Scientist: The target is 8-oxo-dGTP diphosphatase from the Terrabacteria group: MNNKKHIEVVAAVIKKDDKFFCCQRGQKNECAFKWEFPGGKIEPGETREEALKREIKEELDCNIIIEKFITTINYEYNTFLLTMHVYLCHLKDNEPILLEHKASLWCDKDKLETLDFAEADRLLLKFIK

The starting design is a 69-residue minibinder: SLEPLSDEELREMFEELMDIWESGLVTAEEASALLEEFFDQAEATDTPEADDLAFDAAMTFISLFGNNQ

Where do they meet?

Colleague: The binder's third helix lays F55, A58, M59, F61 and I62 across a hydrophobic patch formed by target I7, V9, Y77, F80 and L82. From its second helix, L35 and F39 also reach target F80. Binder E22 and L64 lie against target F33, and binder D52 forms a salt bridge with target K41. All structures and binding effects here are computed, and none is measured in a laboratory.

Scientist: What happens with S32D, L35K and F55L?

Colleague: Computed binding goes down sharply, and the candidate has no reliable placement on the target. Lysine puts a charge where leucine meets target F80, while F55L removes a ring from target I7, V9 and K41. Either could be costly, but their effects aren't separated.

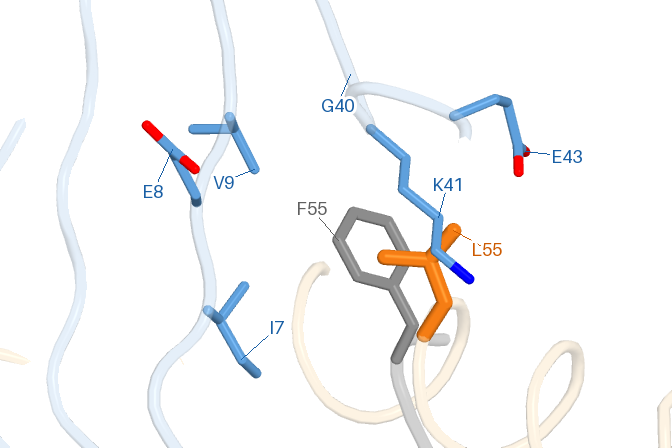
F55L overlaid on the earlier pose near target I7, V9 and K41, with the old side chain gray, the new one orange and target residues blue. Each close-up shows one of several predicted models, with close polar atoms joined by dashes; only those that persist from model to model count as bonds in the text.

Scientist: And S32N, F55Y and L64E on the starting design?

Colleague: Computed binding goes down. Binder N32 settles against target N78 and T79, and Y55 adds a hydrogen bond to the target's K41 backbone. However, binder E64 loses target C31, M59 loses target V9, and F61 loses target Y77. The added polar contacts may not repay that lost packing.

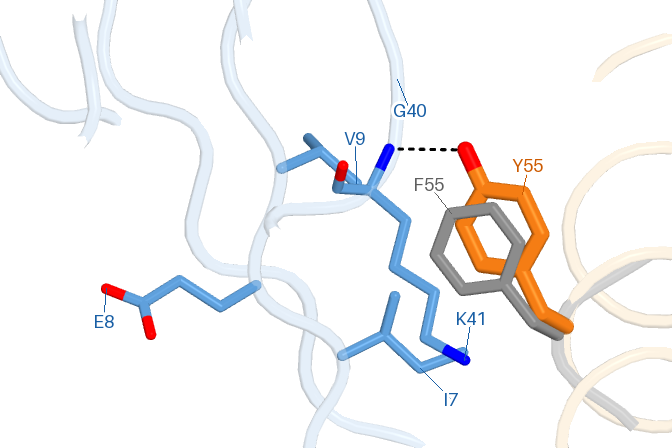
F55Y beside target I7, V9 and K41.

Scientist: What about S23H, F39D and S63V?

Colleague: Computed binding goes far down, with no dependable pose. Aspartate replaces a ring resting on target K5, T79 and F80, and valine lacks the hydroxyl that lets serine hydrogen-bond to target E36. Both are plausible causes. The starting design remains the current lead.

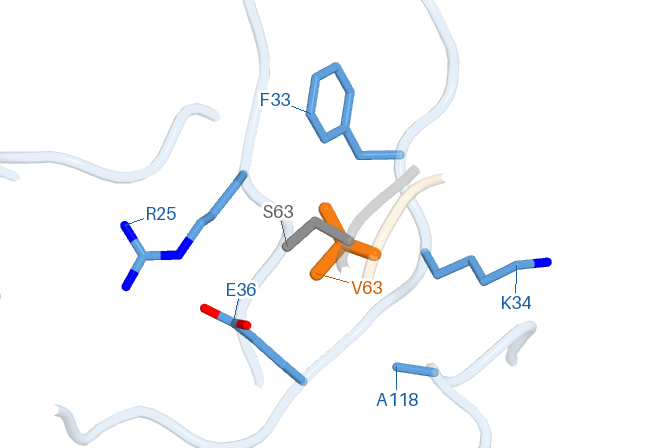
S63V near target F33, K34 and E36.

Scientist: What does L64I do alone?

Colleague: Computed binding goes up, making this the current lead. Isoleucine touches target C31 and F33 just as leucine does, so the contacts don't explain the gain. Its different branching may fit that nonpolar spot better.

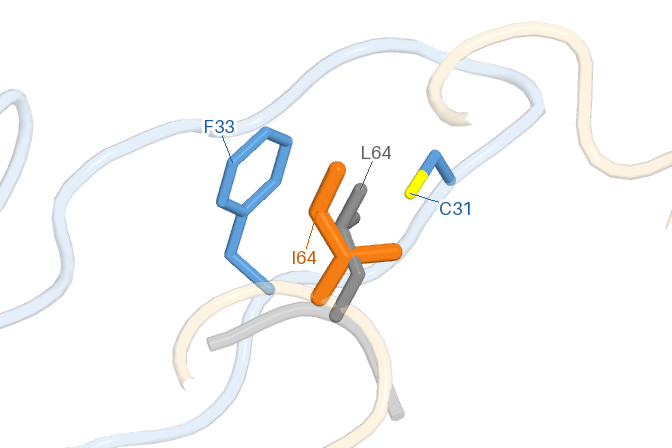
L64I with target C31 and F33.

Scientist: Keeping I64, what comes of S32D, D56E and I62V?

Colleague: Computed binding goes up, and all three mutations join the current lead. Binder D32 hydrogen-bonds to target N78, which serine only grazes. Binder E56 forms a salt bridge with target R25, probably because glutamate reaches farther than aspartate, which has no stable contact. Binder V62 keeps target Y77 and F80 but gives up L82. No single mutation can take the credit.

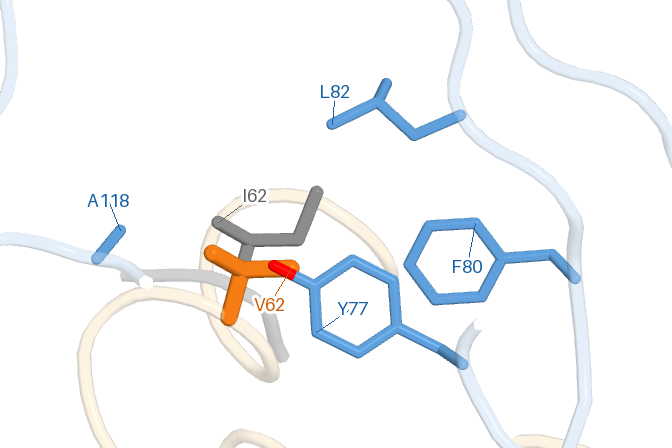
I62V among target Y77, F80 and L82.

Scientist: How does F39L fare on that lead?

Colleague: It sends computed binding steeply down. Phenylalanine sits against target K5, T79 and F80, whereas leucine only brushes the first two and misses F80. Being hydrophobic seems insufficient here without the ring's reach and flat face.

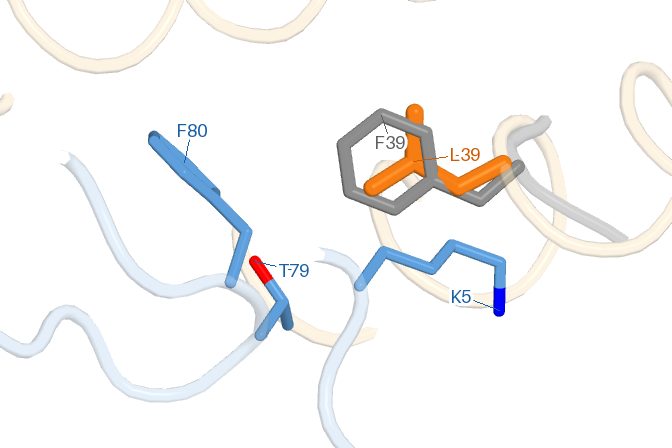
F39L near target K5, T79 and F80.

Scientist: And A58T?

Colleague: Computed binding goes down heavily. Threonine retains alanine's contact with target F80 and adds I7. Elsewhere, binder E22 loses the salt bridge it makes to target K28 in the lead, and binder M59 leaves target R25. A larger, partly polar side chain in this tight spot may shift the whole binder.

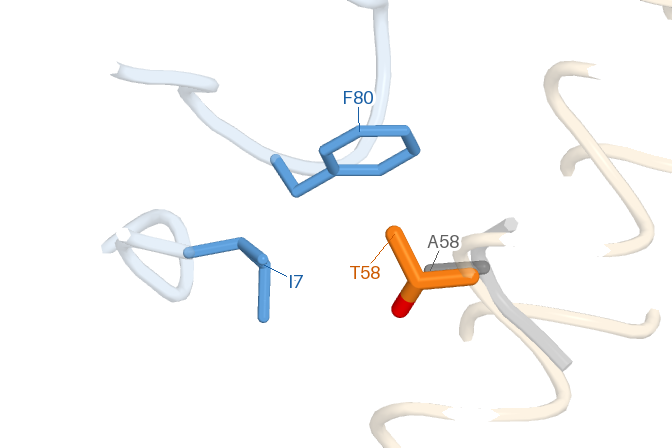
A58T beside target I7 and F80.

Scientist: Suppose F39L comes with E36Q and A54F?

Colleague: Computed binding goes down, though less than with F39L alone. Binder L39 again misses target F80, and Q36 keeps glutamate's contact with target T79. Binder F54 covers target K5 and I7, where alanine only skims K5, so the new ring may partly replace the missing one.

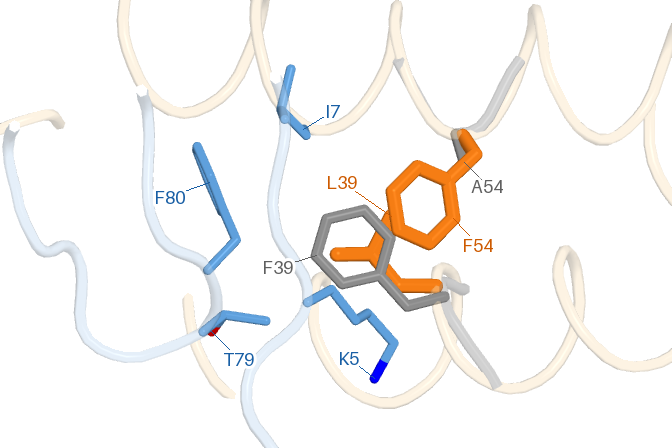
F39L and A54F with target K5, I7, T79 and F80.

Scientist: What about F39V by itself?

Colleague: Computed binding goes a long way down. Of the ring's partners on the target, valine keeps T79 and loses K5 and F80. Like leucine, it appears too short to span the site.

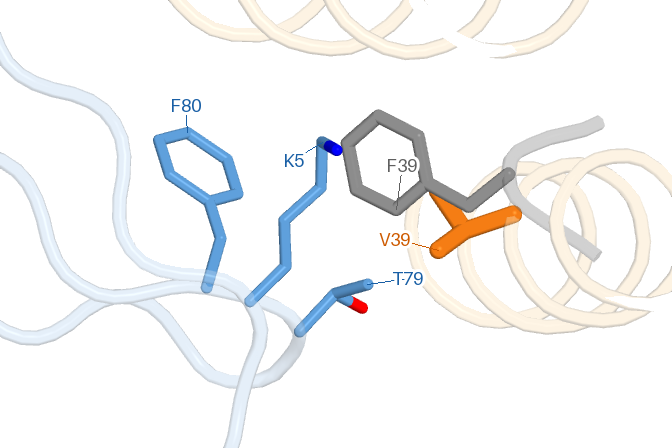
F39V near target K5, T79 and F80.

Scientist: How about L25K, E36Q and A54F?

Colleague: For this candidate, computed binding goes down. Binder position 25 stays off the target, and Q36 loosens against target T79. Binder F54 spreads over target K5, I7, T79 and F80, but binder F39 loses F80, suggesting the rings compete. The salt bridge from binder E56 to target R25 also disappears.

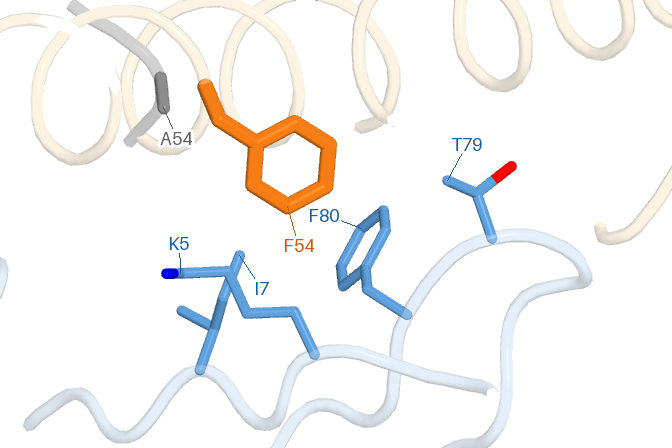
A54F with target K5, I7, T79 and F80.

Scientist: And T27S with E36Q and A54F?

Colleague: Again computed binding goes down. Neither residue at binder position 27 engages the target, and F54 again takes target F80 from binder F39. The salt bridge to target R25 survives this time, which makes competition between the rings a likelier shared cause.

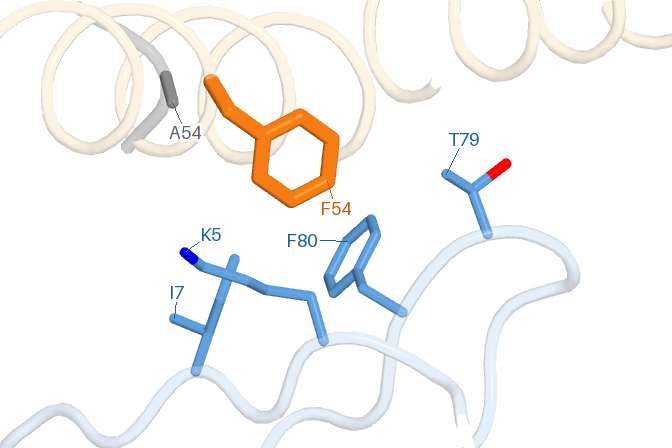
A54F in this candidate, near target K5, I7, T79 and F80.

Scientist: What follows from E22Q, F55K and V62A?

Colleague: Computed binding goes down sharply, and the binder's position becomes uncertain. Glutamine lacks the charge that pairs with target K28, lysine brings charge to the nonpolar target I7 and V9, and alanine offers little to target Y77 and F80. Any of these could contribute.

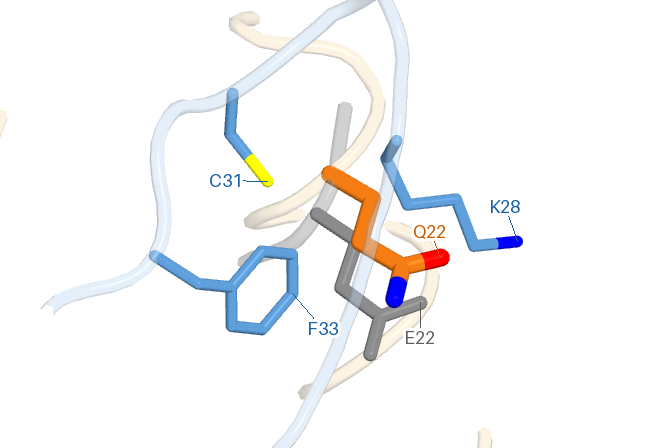
E22Q overlaid on the earlier pose, near target K28, C31 and F33.

Scientist: What of F39W, N67K and Q69D?

Colleague: They take computed binding far down. Tryptophan keeps phenylalanine's partners and adds target I7, while binder position 69 stays unengaged. But K67 forfeits asparagine's hydrogen bonds with target Y75, E119 and the E76 backbone, along with its contact with Y77. That lost network may explain the drop, though tryptophan's bulk could matter too.

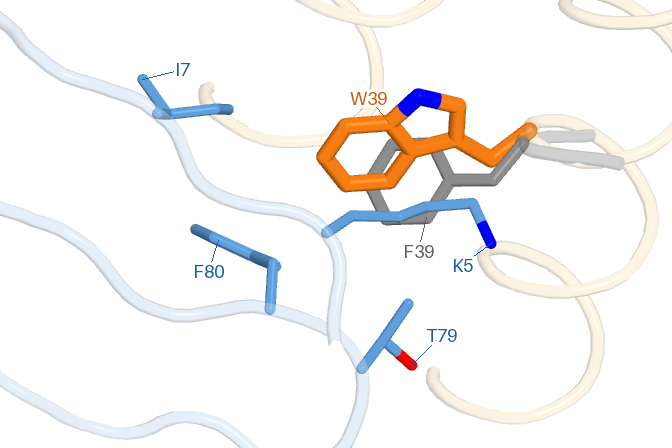
F39W among target K5, I7, T79 and F80.

Scientist: And E22I, G24M and F55Y?

Colleague: Computed binding goes down by a wide margin. Binder I22 still meets target F33 but cannot form the salt bridge to K28. Binder M24 reaches target C31, which binder I64 loses. Tyrosine again hydrogen-bonds to the target's K41 backbone, apparently without offsetting the losses.

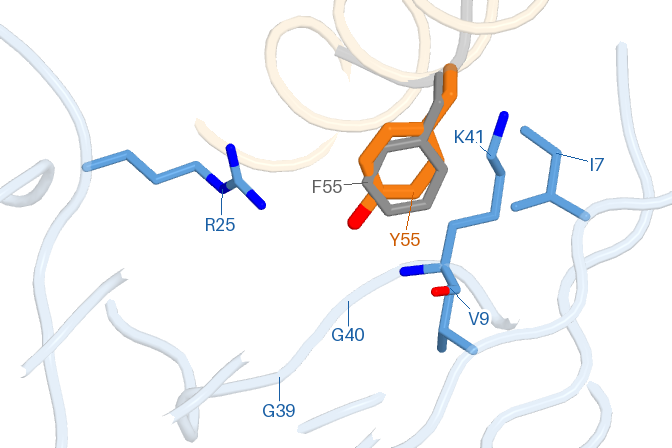
F55Y beside target I7, V9, G40 and K41.

Scientist: How do E22H, F55V and A58V perform?

Colleague: Computed binding goes steeply down. Histidine loses target K28, and binder V55 loses target V9 and G40. Binder V58 adds target I7, as threonine does, so it may crowd the same spot. The blame can't be apportioned.

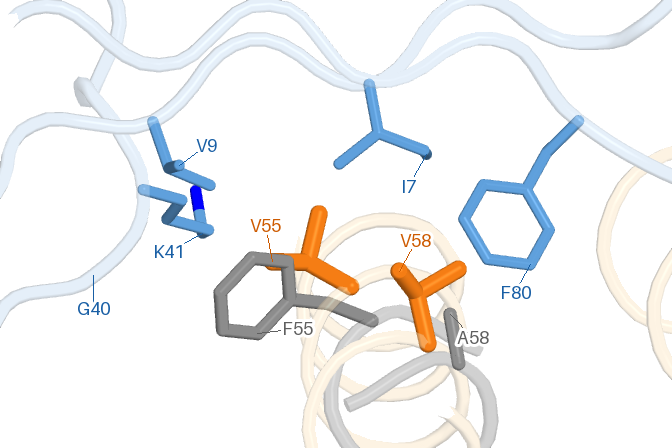
F55V and A58V with target I7, V9, K41 and F80.

Scientist: What happens with W21F, E36Q and V62Q?

Colleague: Computed binding goes up, and this candidate becomes the current lead. Binder Q62 gives up valine's contact with target F80 but stays against Y77 and hydrogen-bonds to it. Binder N67 gains a hydrogen bond to the target's N78 backbone. Binder position 21 has no lasting target contact before or after, and Q36 only grazes target T79. The new polar bonds are a plausible explanation, though no candidate isolates them.

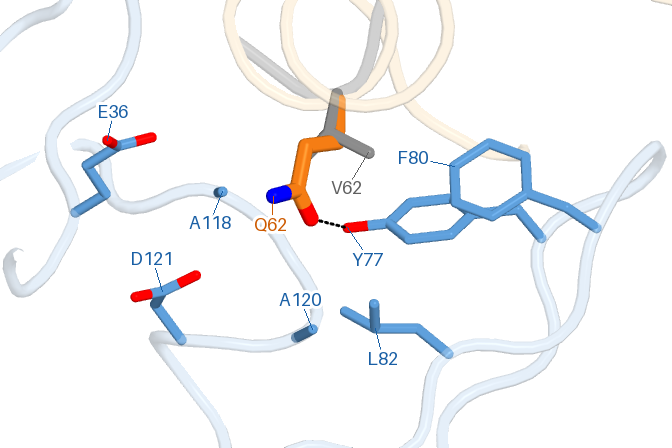
V62Q near target Y77, F80 and L82.

Scientist: Which design comes out best overall?

Colleague: That one, with computed binding far above the start. It carries W21F, S32D, E36Q, D56E, I62Q and L64I: SLEPLSDEELREMFEELMDIFESGLVTAEEADALLQEFFDQAEATDTPEADDLAFEAAMTFQSIFGNNQ

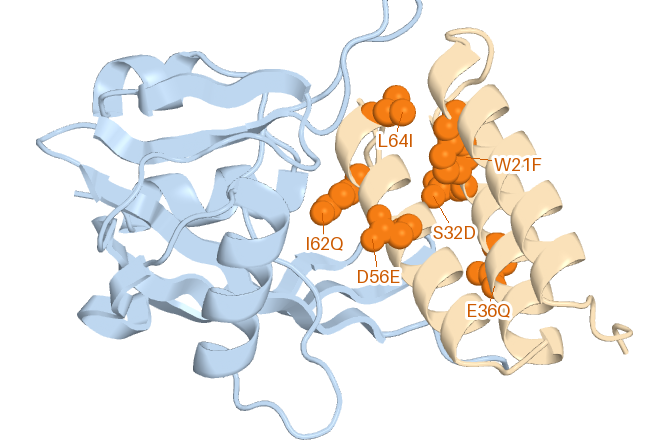
The final complex, with the target pale blue, the binder pale orange and side chains that differ from the start as orange spheres.

Scientist: So what does this target want from a binder?

Colleague: The predictions favor a closely fitted hydrophobic center: binder F39 against target K5, T79 and F80, binder F55 over target I7 and V9, and binder L35 and a small A58 beside target F80. At binder position 64, they prefer isoleucine to leucine against target C31 and F33. Single mutations support the choices at 39, 58 and 64; the rest are inferred from combinations.

Around that center, they favor acidic binder residues at 22, 52 and 56, facing target K28, K41 and R25 respectively. They also favor hydrogen bonding from binder D32, Q62 and N67 to the target stretch from Y75 to N78. They argue against shrinking or charging the binder's central rings, enlarging A58, adding a competing ring at 54, or giving up the polar contacts of E22 and N67.